Engineer: The target is a DUF4936 domain-containing protein from unclassified Burkholderiales: MFIYFRLTGSRATEALQRLGAMQADLRARHPGLTARLLARTDSQDSTEPTWMEVYEHAHGLSEAFLADLRAAVQALPAGLIGPRHTESFAEFRLPTGHAT
The starting design is a nanobody: EVQLVESGGGLVQPGGSLRLSCAASGFTSDFYYMAWFRQAPGKEREGVSGIESRGGSTYYADSVKGRFTISSDNAKNTVYLQMNSLRPEDTAVYYCARFVLEERGGLIELGGDYWGKGTLVTVSS

Predicted starting complex, target first:
Amino acid sequence: MFIYFRLTGSRATEALQRLGAMQADLRARHPGLTARLLARTDSQDSTEPTWMEVYEHAHGLSEAFLADLRAAVQALPAGLIGPRHTESFAEFRLPTGHAT
Amino acid sequence: EVQLVESGGGLVQPGGSLRLSCAASGFTSDFYYMAWFRQAPGKEREGVSGIESRGGSTYYADSVKGRFTISSDNAKNTVYLQMNSLRPEDTAVYYCARFVLEERGGLIELGGDYWGKGTLVTVSS
């Protein structure tokens, strides 16, 4: 699951701390969760950077995790980040397994 | 062992200046974002300013723009915060933080964060 958003550069320092802490808490509560925070290396004006959250789990993202993520985002200070845009992708897998 | 040590805090009159230093040691990566946070009594911690280790891009909270300047001395592994035109509302404990960054195929990833113990700045007449 990929989530991108823009934010005001003057809030980037606070956002980095808060989103980093949010993901650490989610990893602690959801064993096996991959949670990453990324920024584009775009050479454009850094006053409104674009960031991306990545969430993955080997058995898929549970409803419990999705509820915890929504609650954690709602607990963020108002206006810290812009609107979040969610994209979900499946990994390309050829039917090569024998145990399915 | 990784360590961040802040220095330069103290008591200053309104309109005065202070320079904070944050010395980093034990870090093996040269790709990071160094930032200053502050926390006043009874308030939540807030971001003040930050600087990227690559390219030197800087960020400032709106409340400090034009008064505070962040800079780095890479040879000393030290980041500075020059605080000018200080006001009583700038009174806080100032914390240095280091966010380790990793470059991955046109993206920058947060690898972890480290914090100093803080230095007190008091602006009072």
How does it sit?

Analyst: Every structure and outcome here is a computed prediction, untested by experiment. Residues are numbered sequentially along each chain, not by an antibody scheme.

The binder's CDR3 runs along a target strand, with G106, I108 and L110 making backbone hydrogen bonds to target T41, A39 and L37. Binder L107 and E109 lie over that strand, and R104 sits near the like-charged target R36. Binder Y33, F37, F99 and W115 cover a target helix bearing T13, L16 and Q17, while framework E44 forms a salt bridge with target R18.

Engineer: The first trial is A35L+Y59S. What happens?

Analyst: The pair is predicted to impair binding severely. Binder A35, in CDR1, grazes target T13, and Y59, in CDR2, rests against target G9. The variant has no reliable pose. Leucine may crowd the helix or serine may leave a gap, but the effects cannot be separated.

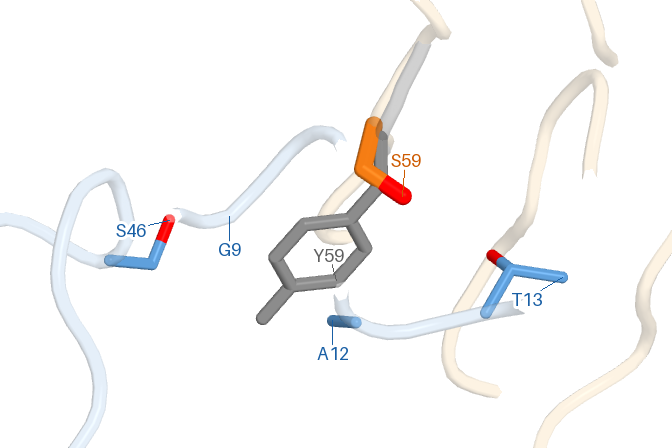
Y59S laid onto the earlier pose, with the old side chain gray, the new one orange, and target G9, A12, T13 and S46 blue. Only one of the repeated predictions is pictured each time, with dashes for its possible hydrogen bonds; the text follows the consensus of the predictions, so the two can differ.

Engineer: What about Y33F, in CDR1?

Analyst: It is a far poorer predicted binder. Y33 hydrogen-bonds to target T13 and packs against T13 and L16, whereas the F33 variant cannot be placed with confidence. Only the hydroxyl is removed, which suggests that its hydrogen bond helps anchor the binder.

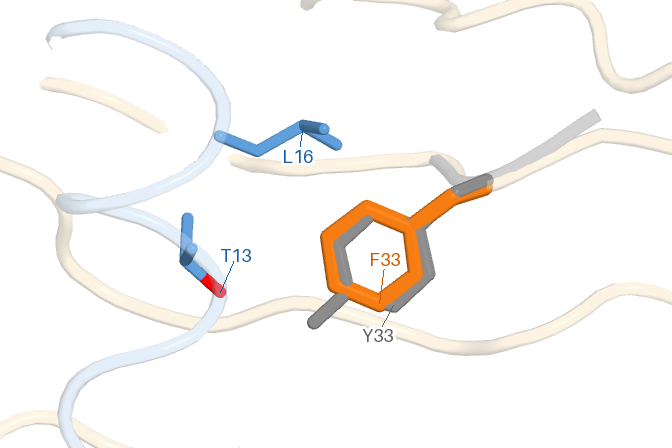
Y33F beside target T13 and L16.

Engineer: And E109I, in CDR3?

Analyst: That is computed to be highly unfavorable. E109 lies against target R36 and L38 and forms a salt bridge with R36. Isoleucine offers bulk without charge, and no dependable pose emerges, probably because the arginine loses its partner.

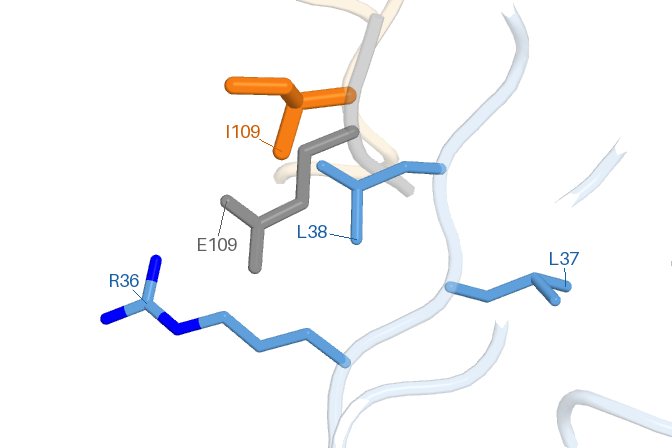
E109I beside target R36, L37 and L38.

Engineer: How does Y59F+F99T fare?

Analyst: It is predicted to diminish binding sharply. Binder Y59 touches target G9, and F99, in CDR3, covers target L16 and Q17. With a hydroxyl gone from one and a ring from the other, the pose becomes uncertain. Either loss could be responsible.

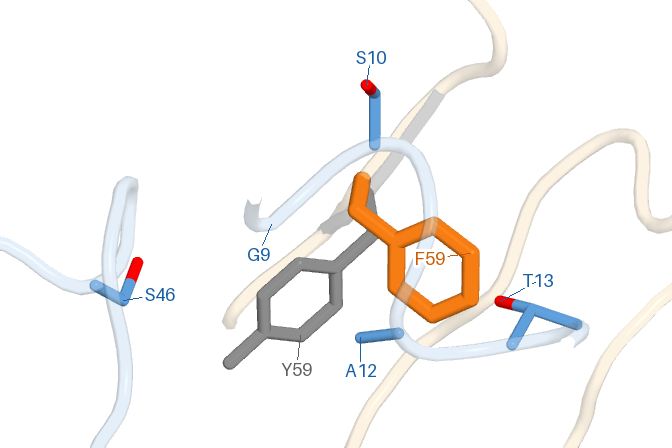
Y59F laid onto the earlier pose, with target G9, S10, A12, T13 and S46.

Engineer: What does F99Y do?

Analyst: It is predicted to improve binding and becomes the working design. The ring stays on target L16 but no longer packs against Q17, and binder L110 also loses its contact with L16. Tyrosine adds a polar tip to the ring, but these contacts do not explain the gain.

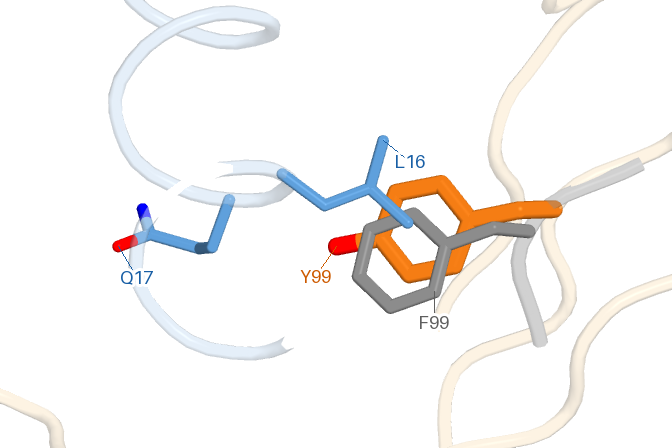
F99Y beside target L16 and Q17.

Engineer: Next is G105A+L110A, both in CDR3.

Analyst: Together they are predicted to be very damaging. Binder G105 has no lasting target contact, while L110 packs against target L37 and pairs with its backbone. The variant finds no convincing pose. Alanine could restrict the loop at 105 or remove useful hydrophobic packing at 110.

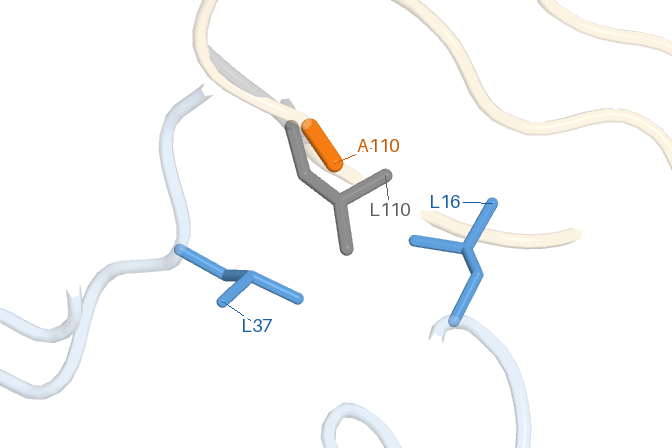
L110A beside target L16 and L37.

Engineer: What does Y33F do with Y99 in place?

Analyst: It is again computed to be strongly unfavorable. Y33's hold on target T13 and L16 gives way to an uncertain pose, so the binder's tyrosine at 99 apparently cannot make up for the missing hydroxyl.

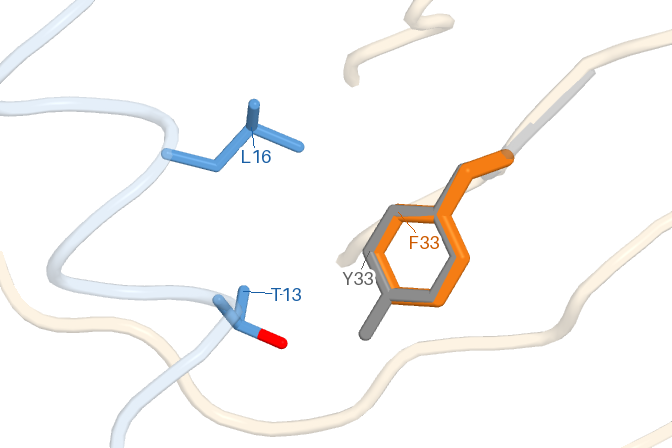
Y33F laid onto the earlier pose, with target T13 and L16.

Engineer: What about L107W, in CDR3?

Analyst: It is predicted to boost binding and joins F99Y in the working design. Leucine packs against target L38 and R40. Tryptophan keeps both and also reaches A39 and M52. Its broad ring probably covers more of the sheet, where leucine, methionine and the stem of arginine offer nonpolar surface.

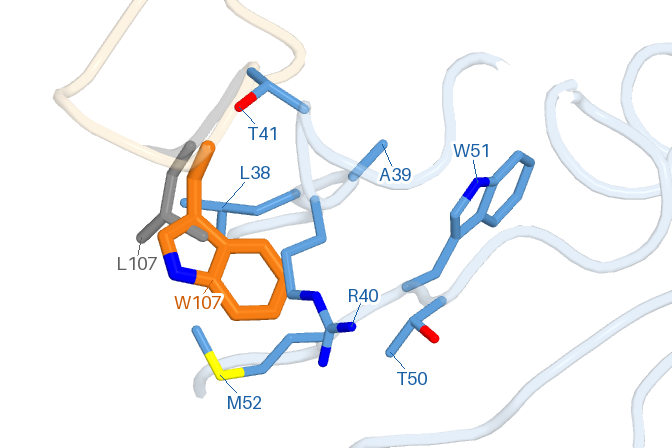
L107W beside target L38, A39, R40, T41, T50, W51 and M52.

Engineer: And Y33F on this W107 background?

Analyst: It remains a much poorer predicted binder, with no trustworthy pose. The wider packing on the sheet does not seem to replace Y33's hydrogen bond to T13 on the target helix.

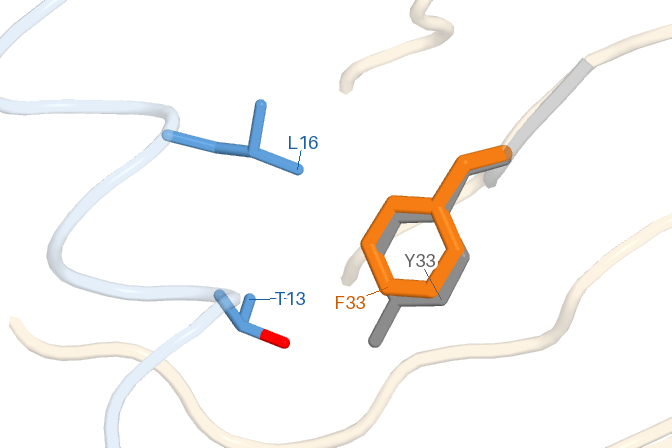
Y33F laid onto the earlier pose, near target T13 and L16.

Engineer: How does Y59T do?

Analyst: It is predicted to impair binding. In the working design, binder Y59 now lies against target S10 and T13. Threonine trades that packing for a hydrogen bond to T13, which apparently does not repay the loss of the larger side chain.

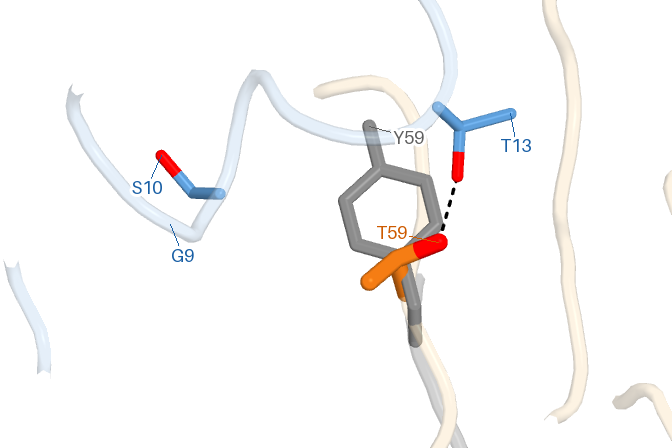
Y59T beside target G9, S10 and T13.

Engineer: And Y99H?

Analyst: That is predicted to be severely damaging. Y99 rests on target L16, but the histidine variant has no reliable placement. A smaller, more polar ring probably suits that leucine less well than phenylalanine or tyrosine.

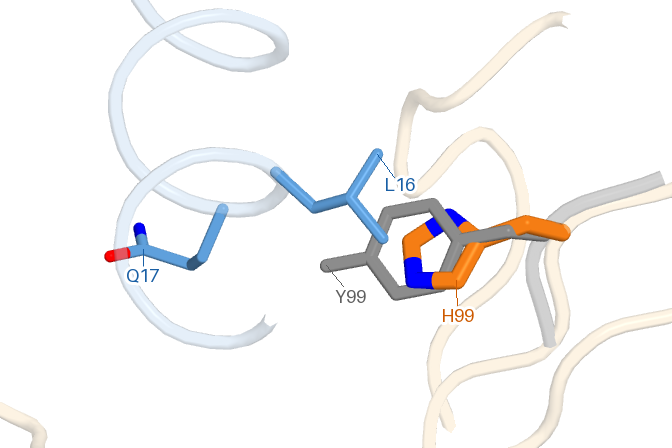
Y99H laid onto the earlier pose, with target L16 and Q17.

Engineer: What happens with E109Q?

Analyst: It is predicted to diminish binding greatly, and no confident pose remains. Glutamine has nearly glutamate's shape but cannot form the salt bridge with target R36. Taken with E109I, this points to the negative charge as what matters.

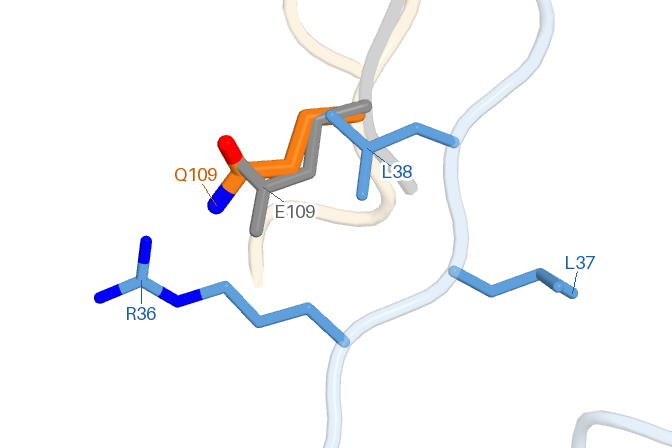
E109Q beside target R36, L37 and L38.

Engineer: Next is Y59L+G111L.

Analyst: This is a better predicted binder, and both mutations enter the working design. Where Y59 packs against target S10 and T13, leucine only brushes G9, S10, A12 and T13. Position 111, in CDR3, makes no steady target contact as either residue, though binder E103 gains a contact with target T41. The loop may settle differently, but neither mutation can be credited alone.

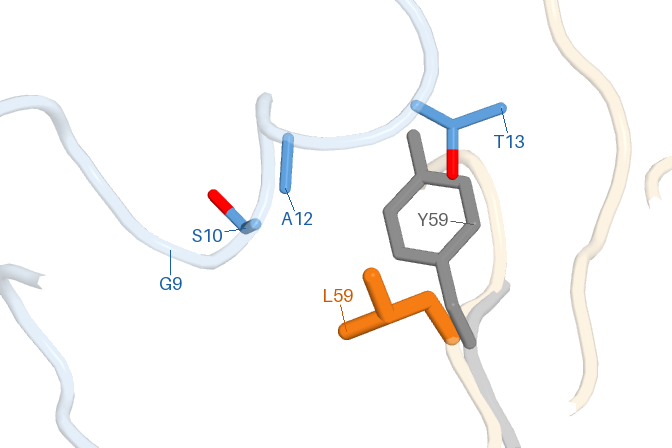
Y59L beside target G9, S10, A12 and T13.

Engineer: What about W107R?

Analyst: It is computed to be very unfavorable. Arginine keeps the contact with target L38 but loses A39, R40 and M52. It lacks the broad ring, and its positive charge may be unwelcome near target R40.

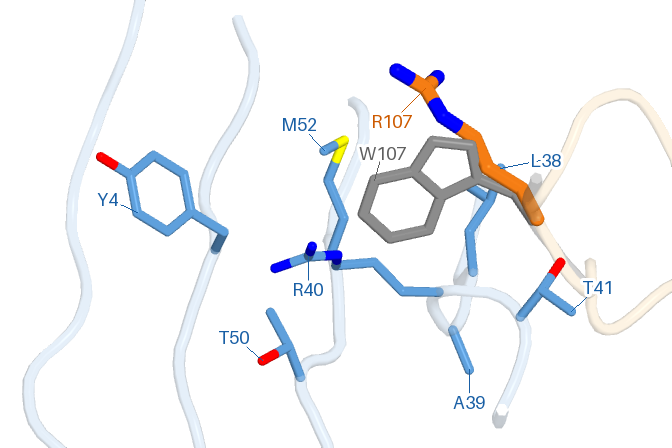
W107R beside target Y4, L38, A39, R40, T41, T50 and M52.

Engineer: And A35G?

Analyst: It is predicted to impair binding heavily. Both residues only graze target T13, so the contacts do not account for it. Glycine might loosen the binder's own structure near Y33.

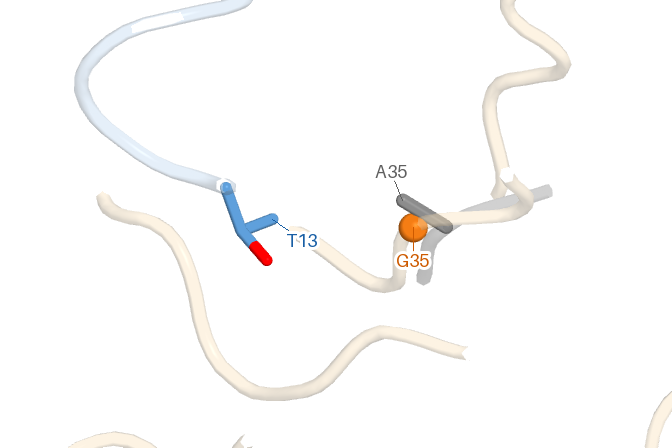
A35G beside target T13.

Engineer: How does I108V fare, in CDR3?

Analyst: It is predicted to be tolerated, with essentially no change, and the working design keeps isoleucine. The backbone hydrogen bond to target A39 survives, while both this residue and binder E103 lose their packing against target T41. That packing appears to matter little.

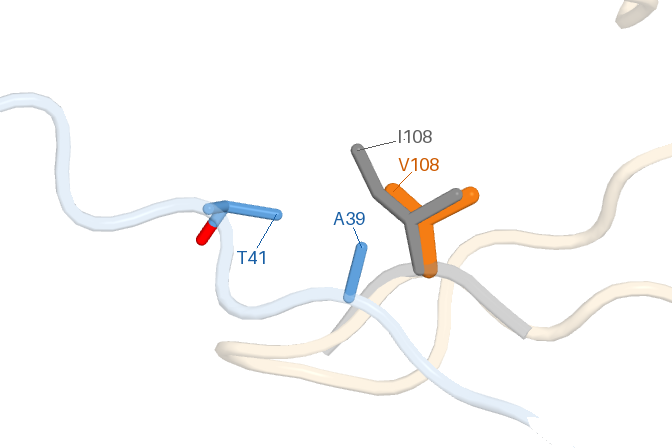
I108V beside target A39 and T41.

Engineer: What does Y33L do?

Analyst: It is a far poorer predicted binder. Leucine loses the hydrogen bond to target T13 and makes only glancing contact with T13 and L16. As with phenylalanine, a purely hydrophobic side chain seems insufficient here.

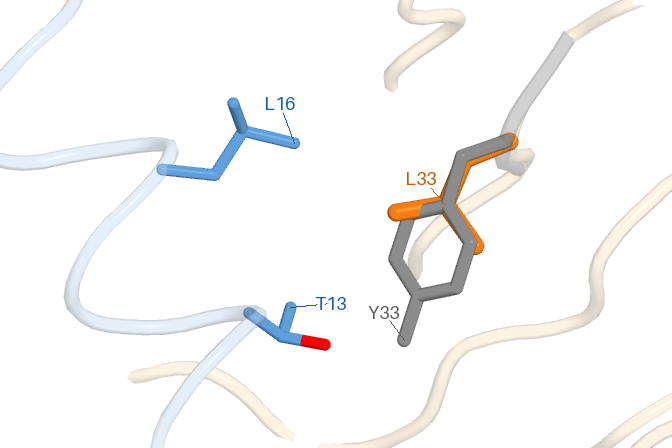
Y33L beside target T13 and L16.

Engineer: Which design comes out best overall?

Analyst: The one carrying Y59L+F99Y+L107W+G111L: EVQLVESGGGLVQPGGSLRLSCAASGFTSDFYYMAWFRQAPGKEREGVSGIESRGGSTLYADSVKGRFTISSDNAKNTVYLQMNSLRPEDTAVYYCARYVLEERGGWIELLGDYWGKGTLVTVSS
It is a far better predicted binder than the start, with a confidently modelled interface that also includes a hydrogen bond from binder E52 to target Q44.

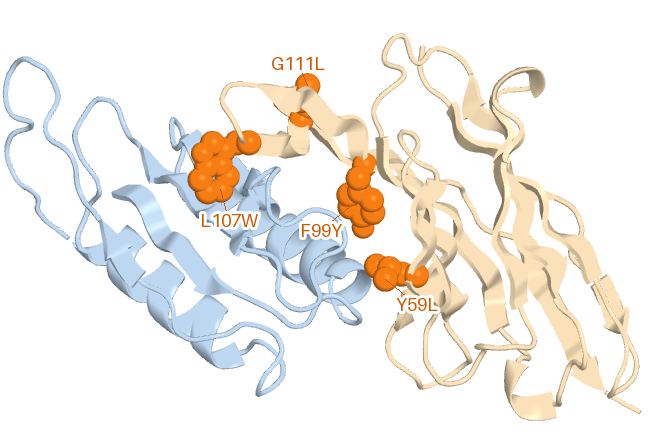
The final complex, with the target pale blue, the binder pale orange, and side chains that differ from the start as orange spheres.

Engineer: So what does this target want from a binder?

Analyst: The predictions favor a grip on both helix and sheet. At the helix, they favor binder Y33, with its ring and its hydrogen bond to target T13, and a large aromatic at 99, preferably tyrosine, against target L16. Along the sheet, they favor CDR3 backbone pairing, tryptophan at binder 107 over target L38, R40 and M52, and a negative charge at 109 facing target R36. Binder 108 accepts isoleucine or valine. The leucines at 59 and 111 are supported only as a pair.

The predictions argue against phenylalanine or leucine at binder 33, glycine at 35, threonine at 59, histidine at 99, arginine at 107, a neutral residue at 109, and alanines at 105 and 110 together.